# Minibinder variants against immunity protein 53

A methionine sits amid polar and acidic side chains on the β-strand face of the target, immunity protein 53 of a Comamonadaceae polymorphic toxin system. A 67-residue minibinder was modelled against this face. All structures and binding outcomes here come from computation, not experiment.

Target sequence: MALDYLEFDYSEDEEGTGTWDAMACVKAERVPALAAEIEAVLRWASQKFSGRQGAVEDGFDWDYDLQAQDDDGEPLAARFDKAEGKLTLQASATGRTSVNLSLSGSAHFGDALREKFDIED

Starting binder: SLSQTARELANFLIFRAELAARRGGKFERERFRAFSERIIRKAREQVSPEEVAAIEALAERLYRLLQ

Co-folded model of the target and the binder:
Amino acid sequence: MALDYLEFDYSEDEEGTGTWDAMACVKAERVPALAAEIEAVLRWASQKFSGRQGAVEDGFDWDYDLQAQDDDGEPLAARFDKAEGKLTLQASATGRTSVNLSLSGSAHFGDALREKFDIED
Amino acid sequence: SLSQTARELANFLIFRAELAARRGGKFERERFRAFSERIIRKAREQVSPEEVAAIEALAERLYRLLQ
């Protein structure tokens, strides 16, 4: 499944924990499509790795951080409801909406993520 | 003042550095470095050389703050 907006940059620490950092910036008309893509990634991860969300150093397989901001760097609401599998992403009223999505994970999570979304490192 | 695109890229750096600071740990600095290299590559394609230099300077300052 190819991604239209998110482009992940991979890095790995000495203990093998991976980090996939993505950013996107879109005009208001594209915010629903960006939100759907982020939702697809987080729904997939939550379902595939059910019960495994947490710090890798604590024995879990994956975690994430999601942030959104306007052109001035002011926070916009960005929240994923794990129970409902739904993303809320506030669009900037006056400009572009920017998102950072950071995934962290085990080697097992990384293998699954790359396969699911056709990601190259 | 910076262009809209340059501000976007700077905001991405600032938020990623804040994330690195919140998480802590000895490898967050290197994760920030990898992210910042991507931002700088995008900047070279999208903004003026003066704006690229400003973004590079910001990335370096943030990197040093993460120790």

At the start, binder Phe12 on helix 1 and Phe35 and Ile39 on helix 2 gathered around target Met23, while binder arginines paired with target Asp9, Asp13, Asp21 and Asp65. Each variant was made from, and compared with, the best design so far, called the working design.

## 1. Phe12Tyr, Phe15Arg and Arg16Lys

With Phe12Tyr, Phe15Arg and Arg16Lys on helix 1, the variant scored far below the start. Phe12 had lain against target Met23, Cys25, Ser98 and Asn100, Phe15 against Gln67, Gln69 and Gly73, and Arg16 had formed a salt bridge with Asp21. The variant could not be placed reliably, so the cause remained open.

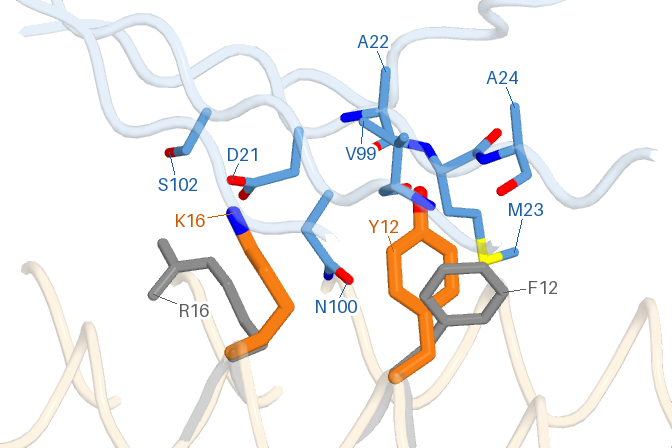
Phe12Tyr and Arg16Lys laid onto the earlier pose, with old side chains gray, new ones orange, and target residues including Asp21, Met23 and Asn100 blue. Here and below, any dashes link polar atoms that lie close in one sampled model; a bond that most other predictions lack is treated as absent in the text.

## 2. Arg23Tyr

Arg23Tyr on helix 1 sent computed binding sharply down. The arginine had paired with target Asp65 and hydrogen-bonded to Ser102. The tyrosine's placement was uncertain, but a neutral ring cannot replace a salt bridge, which may explain the loss.

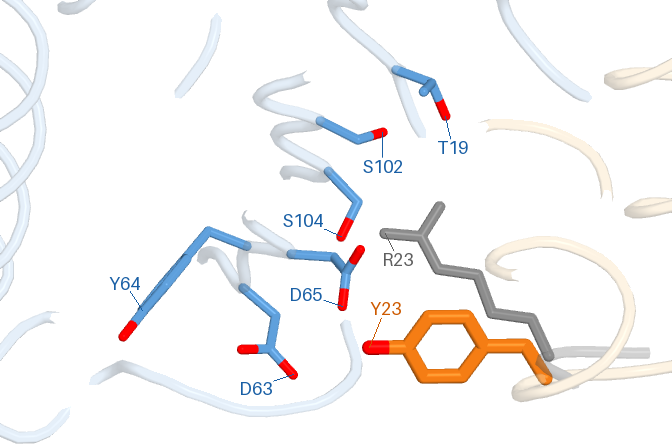
Arg23Tyr near target Asp63, Asp65 and Ser102.

## 3. Phe12Leu

Phe12Leu ranked worse and gave no dependable binding geometry. Leucine is hydrophobic but lacks the broad, flat ring, and probably covered less of the patch formed by target Met23, Cys25, Ser98 and Asn100.

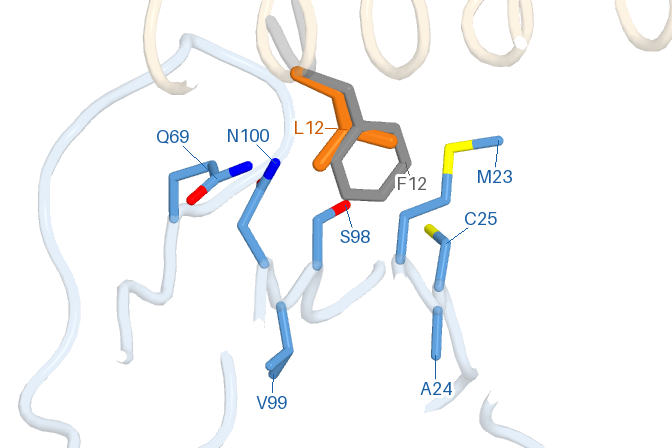
Phe12Leu laid onto the earlier pose beside target Met23, Cys25 and Asn100.

## 4. Arg23Lys, Arg31Glu and Phe35Leu

Together, Arg23Lys, Arg31Glu and Phe35Leu came out far behind in the prediction. Binder Arg23 had paired with target Asp65; on helix 2, Arg31 had paired with target Asp13, and Phe35 had rested on Asp21 and Met23. The new contacts were unresolved. Charge repulsion and the loss of a ring were both plausible contributors.

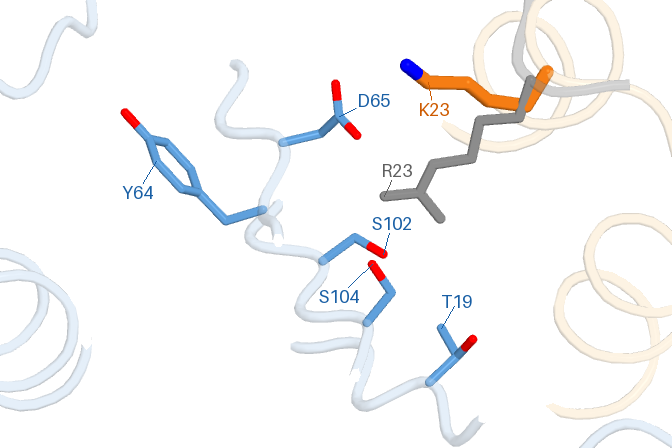
Arg23Lys laid onto the earlier pose near target Asp65 and Ser102.

## 5. Phe27His

The modelled interface improved with Phe27His on helix 2, and this became the working design. Phenylalanine had touched target Asp13 and Glu14, whereas histidine touched only Asp13, and binder Arg23 lost its hydrogen bond to target Ser102. The contacts alone did not explain the gain, though a polar ring may better suit this acidic edge.

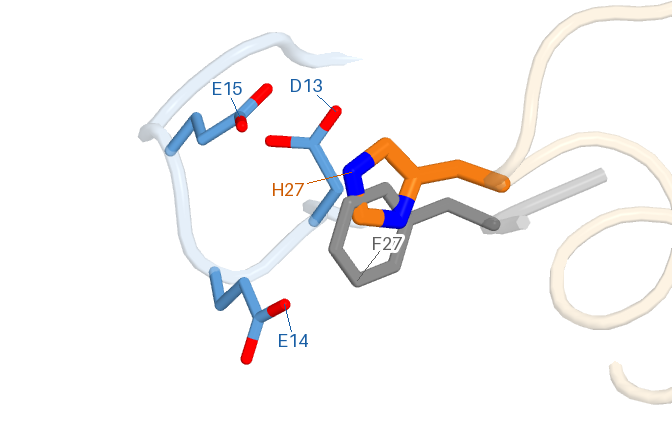
Phe27His beside target Asp13, Glu14 and Glu15.

## 6. Phe15Ile, Arg22Gln and His27Arg

The variant carrying Phe15Ile, Arg22Gln and His27Arg ranked far worse. It gave up the ring against target Gln67 and Gln69, a helix 1 salt bridge to Asp65, and the histidine beside Asp13. Without a trustworthy model of the complex, no single change could be blamed.

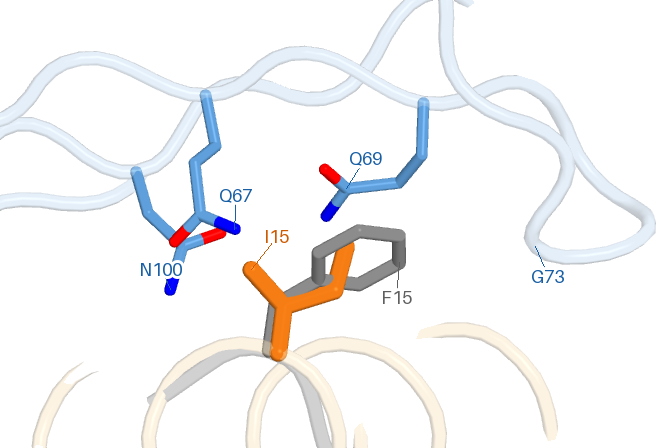
Phe15Ile laid onto the earlier pose near target Gln67, Gln69 and Gly73.

## 7. Asn11Ser, Phe12Val and Arg22Trp

Asn11Ser, Phe12Val and Arg22Trp, all on helix 1, scored far below the working design. Asn11 had hydrogen-bonded to the backbone of target Asp71, Phe12 had covered Met23, and Arg22 had paired with Asp65. Two shorter side chains and a lost charge could have weakened all of these, although the new arrangement was uncertain.

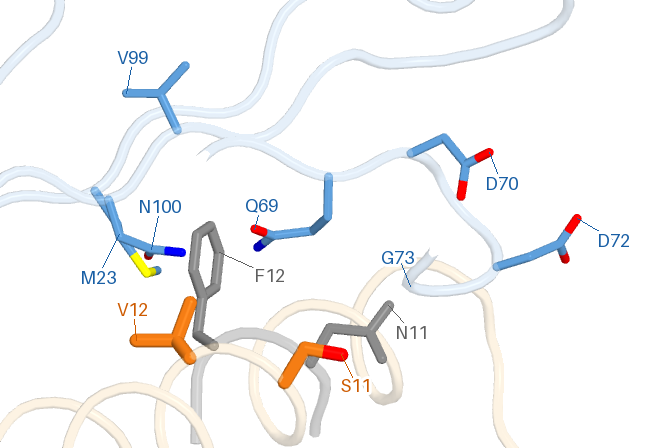
Phe12Val and Asn11Ser with target Met23, Gln69, Gly73 and Asn100.

## 8. Phe15Ala

Phe15Ala came out far ahead in the prediction and was carried forward. The ring's contacts with target Gln67, Gln69 and Gly73 gave way to a backbone hydrogen bond with Gln67, and binder Lys42 gained a salt bridge to target Asp9. A small side chain probably let helix 1 settle better against this polar surface.

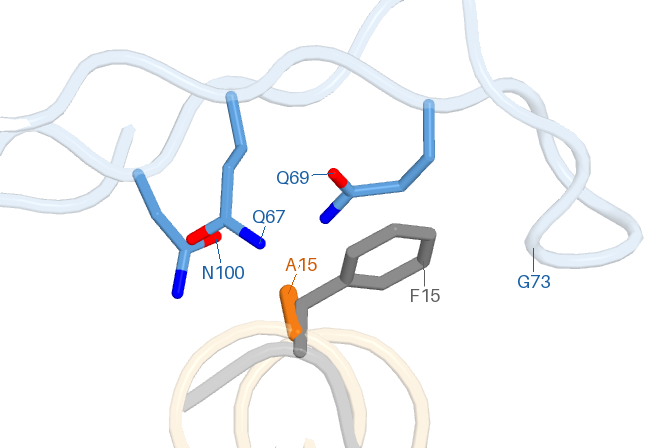
Phe15Ala facing target Gln67, Gln69 and Gly73.

## 9. Glu8Asp, Phe12Val and Glu30Tyr

With Glu8Asp, Phe12Val and Glu30Tyr, the modelled interface deteriorated greatly. Binder position 8 traded contact with target Cys25 for a salt bridge to Arg96, and position 30 made no lasting contact in either form. Val12 still reached target Met23 but no longer Ser98 or Asn100, and binder Phe35 came off Met23. Thinner central packing was a likely cause, though no change was isolated.

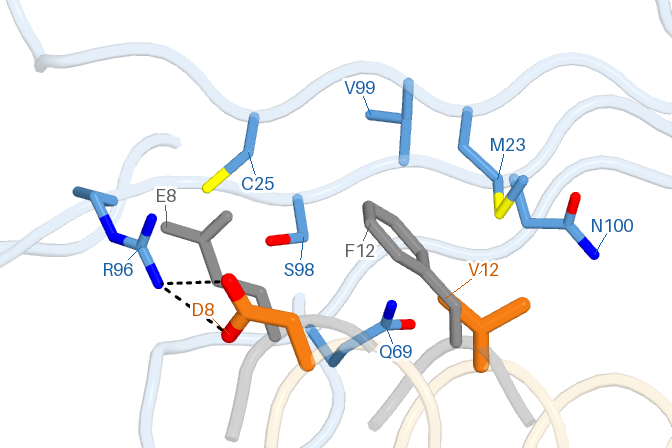
Phe12Val and Glu8Asp near target Met23, Cys25 and Arg96.

## 10. Gln4Pro, Ile14Pro and Arg23Lys

After Gln4Pro, Ile14Pro and Arg23Lys, computed binding went down. Gln4 had only grazed target Arg96, and neither Ile14 nor the prolines made steady contact, but proline can distort a helix. Binder position 23 switched from target Asp63 and the Tyr64 backbone to Asp65, which lost its salt bridge with binder Arg22.

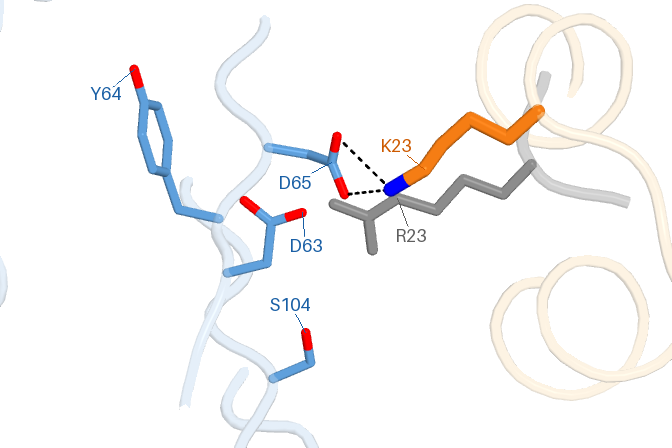
Arg23Lys beside target Asp63, Tyr64 and Asp65.

## 11. Arg23Lys

On its own, Arg23Lys also ranked worse. Lysine again paired with target Asp65, replacing arginine's salt bridge to Asp63 and hydrogen bond to the Tyr64 backbone, and binder Arg22 again lost its partner. Charge alone seemed insufficient here, perhaps because arginine reaches farther and donates hydrogen bonds across a broader group.

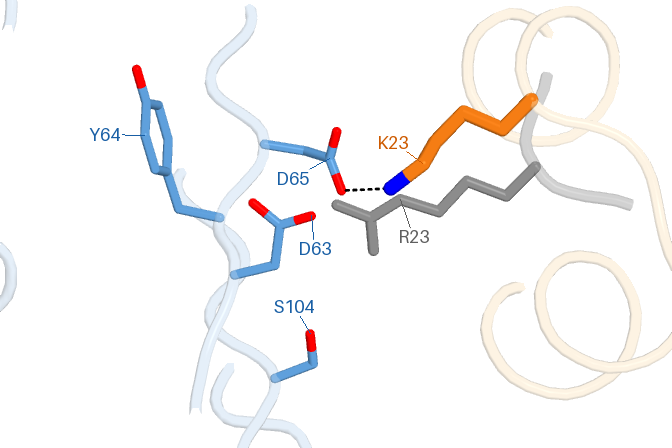
Arg23Lys with target Asp63, Tyr64, Asp65 and Ser104.

## 12. Arg38Ile

Arg38Ile on helix 2 scored about level with the working design and was not kept. Isoleucine preserved the packing against target Asp9 but lost a hydrogen bond to the Tyr10 backbone, suggesting that this bond added little.

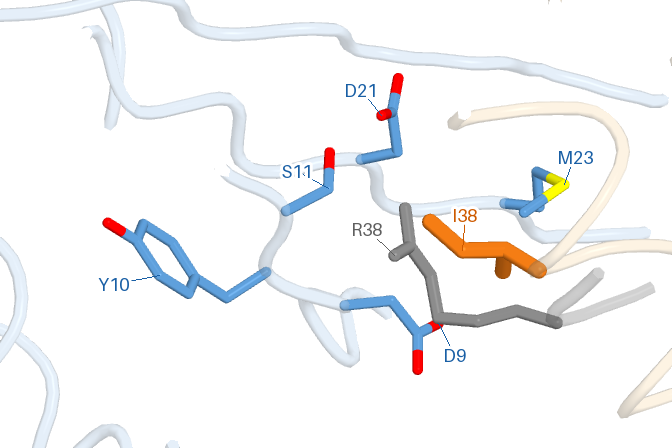
Arg38Ile near target Asp9, Tyr10 and Met23.

## 13. Leu19Phe

Leu19Phe on helix 1 left computed binding essentially unchanged, and leucine stayed. The ring extended contact from target Asp65 to Leu66, Gln67, Asn100 and Ser102. However, binder Ala15 and Arg23 lost hydrogen bonds and Lys42 lost its salt bridge to target Asp9, possibly cancelling the benefit.

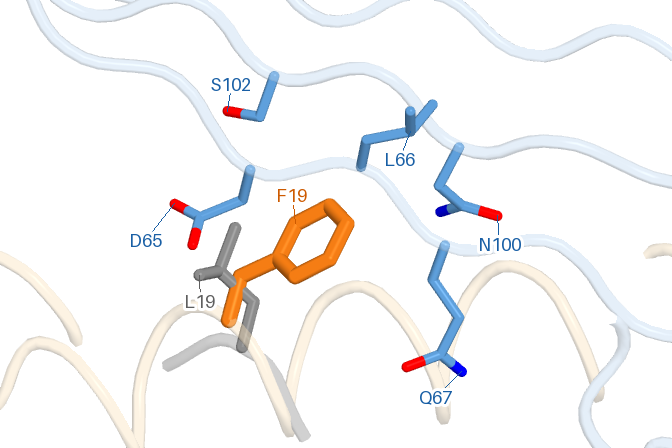
Leu19Phe over target Asp65, Gln67 and Ser102.

## 14. His27Arg, Arg38Ile and Ile39Val

His27Arg, Arg38Ile and Ile39Val on helix 2 together ranked better, and all three entered the working design. Position 27 left target Asp13 and Glu15 for a salt bridge with Glu57, while positions 38 and 39 stayed against target Asp9 and Met23, respectively. Binder Phe12 gained contact with target Cys25 and Val99, although some polar contacts elsewhere were lost. The new salt bridge may have helped, but His27Arg was never tested alone and had also appeared in variant 6.

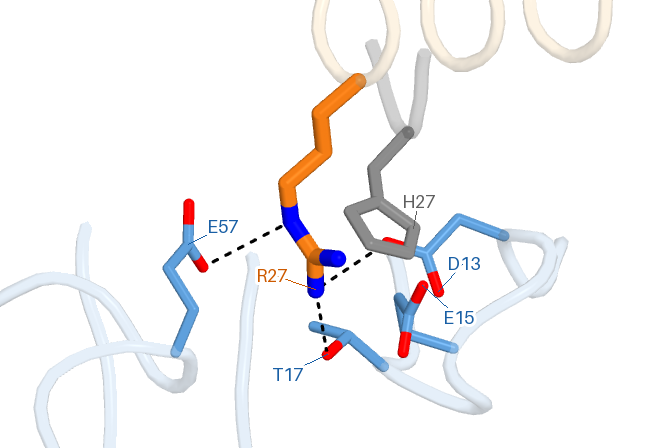
His27Arg among target Asp13, Glu15 and Glu57.

## 15. Arg16Lys

Arg16Lys came out roughly even in the prediction and was not adopted. Lysine kept the salt bridge to target Asp21 and hydrogen-bonded to Asn100 instead of Ser102. Either positive side chain appeared adequate here.

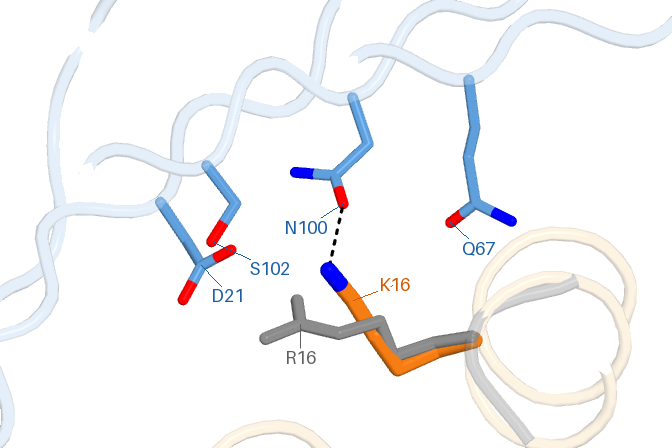
Arg16Lys near target Asp21, Asn100 and Ser102.

## 16. Phe12Tyr, Arg16Val and Arg22Glu

Combining Phe12Tyr, Arg16Val and Arg22Glu drove computed binding far down. The changes added a hydroxyl to the ring over target Met23, removed the charge paired with Asp21, and put an acid near an acidic surface, where Arg22 had only brushed target Gln67. Any of these might have hurt, and no reliable structure emerged to distinguish them.

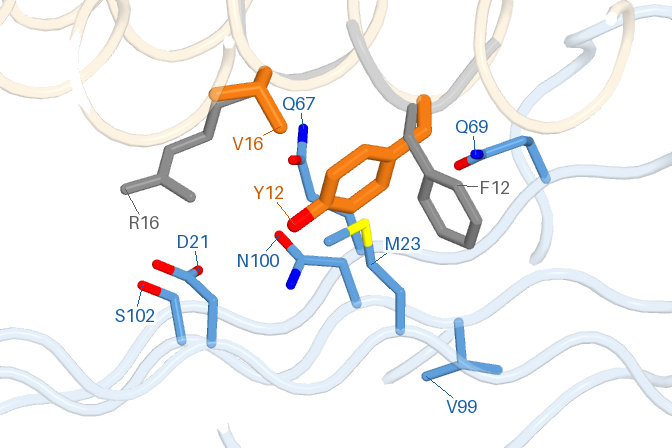
Phe12Tyr and Arg16Val laid onto the earlier pose near target Asp21, Met23 and Asn100.

## 17. Ala15Asn

Ala15Asn ranked about the same, so alanine remained. Asparagine retained the backbone hydrogen bond with target Gln67, touched Gln69 and hydrogen-bonded to the Gly73 backbone. The added contacts may only have repaid the cost of stripping water from its amide.

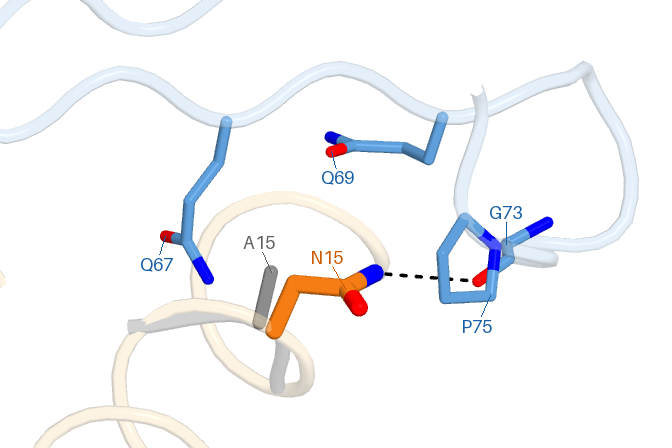
Ala15Asn beside target Gln67, Gln69 and Gly73.

## What the target favors

Variant 14 was the best overall and scored far above the start in the prediction. It carried Phe15Ala, Phe27Arg, Arg38Ile and Ile39Val, and its interface was modelled with confidence.

Final binder: SLSQTARELANFLIARAELAARRGGKRERERFRAFSEIVIRKAREQVSPEEVAAIEALAERLYRLLQ

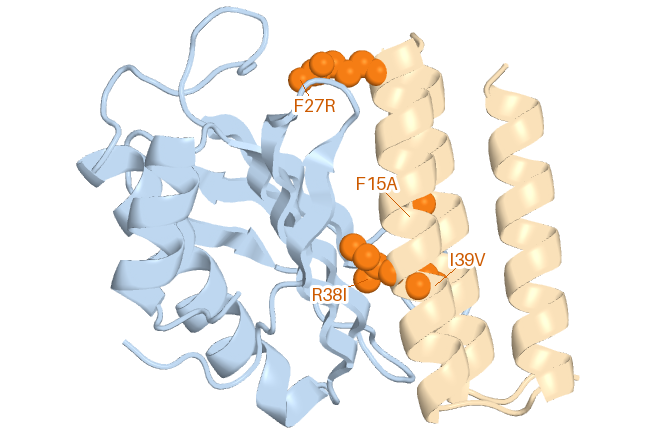
The final complex, with the target pale blue, the binder pale orange and side chains that differ from the start as orange spheres.

The predictions favor a hydrophobic center over target Met23, built from binder Phe12, Phe35 and an aliphatic residue at 39. Every variant that replaced Phe12 fell behind, although only leucine was tested alone. Position 15, facing target Gln67, does best with a compact residue such as alanine or asparagine.

Around this center, the predictions favor positive charges facing the target's acids: arginine at 23 for Asp63 or Asp65, and arginine or lysine at 16 for Asp21. Position 27 prefers histidine to phenylalanine, and arginine there reached target Glu57 in the best combination. Positions 19 and 38 are more tolerant, accepting leucine or phenylalanine and arginine or isoleucine, respectively.

The models argue against shrinking Phe12, placing a bulky ring at 15 or replacing Arg23. On the weaker evidence of combined changes, they also disfavor prolines in helix 1 and acids at 22 or 31.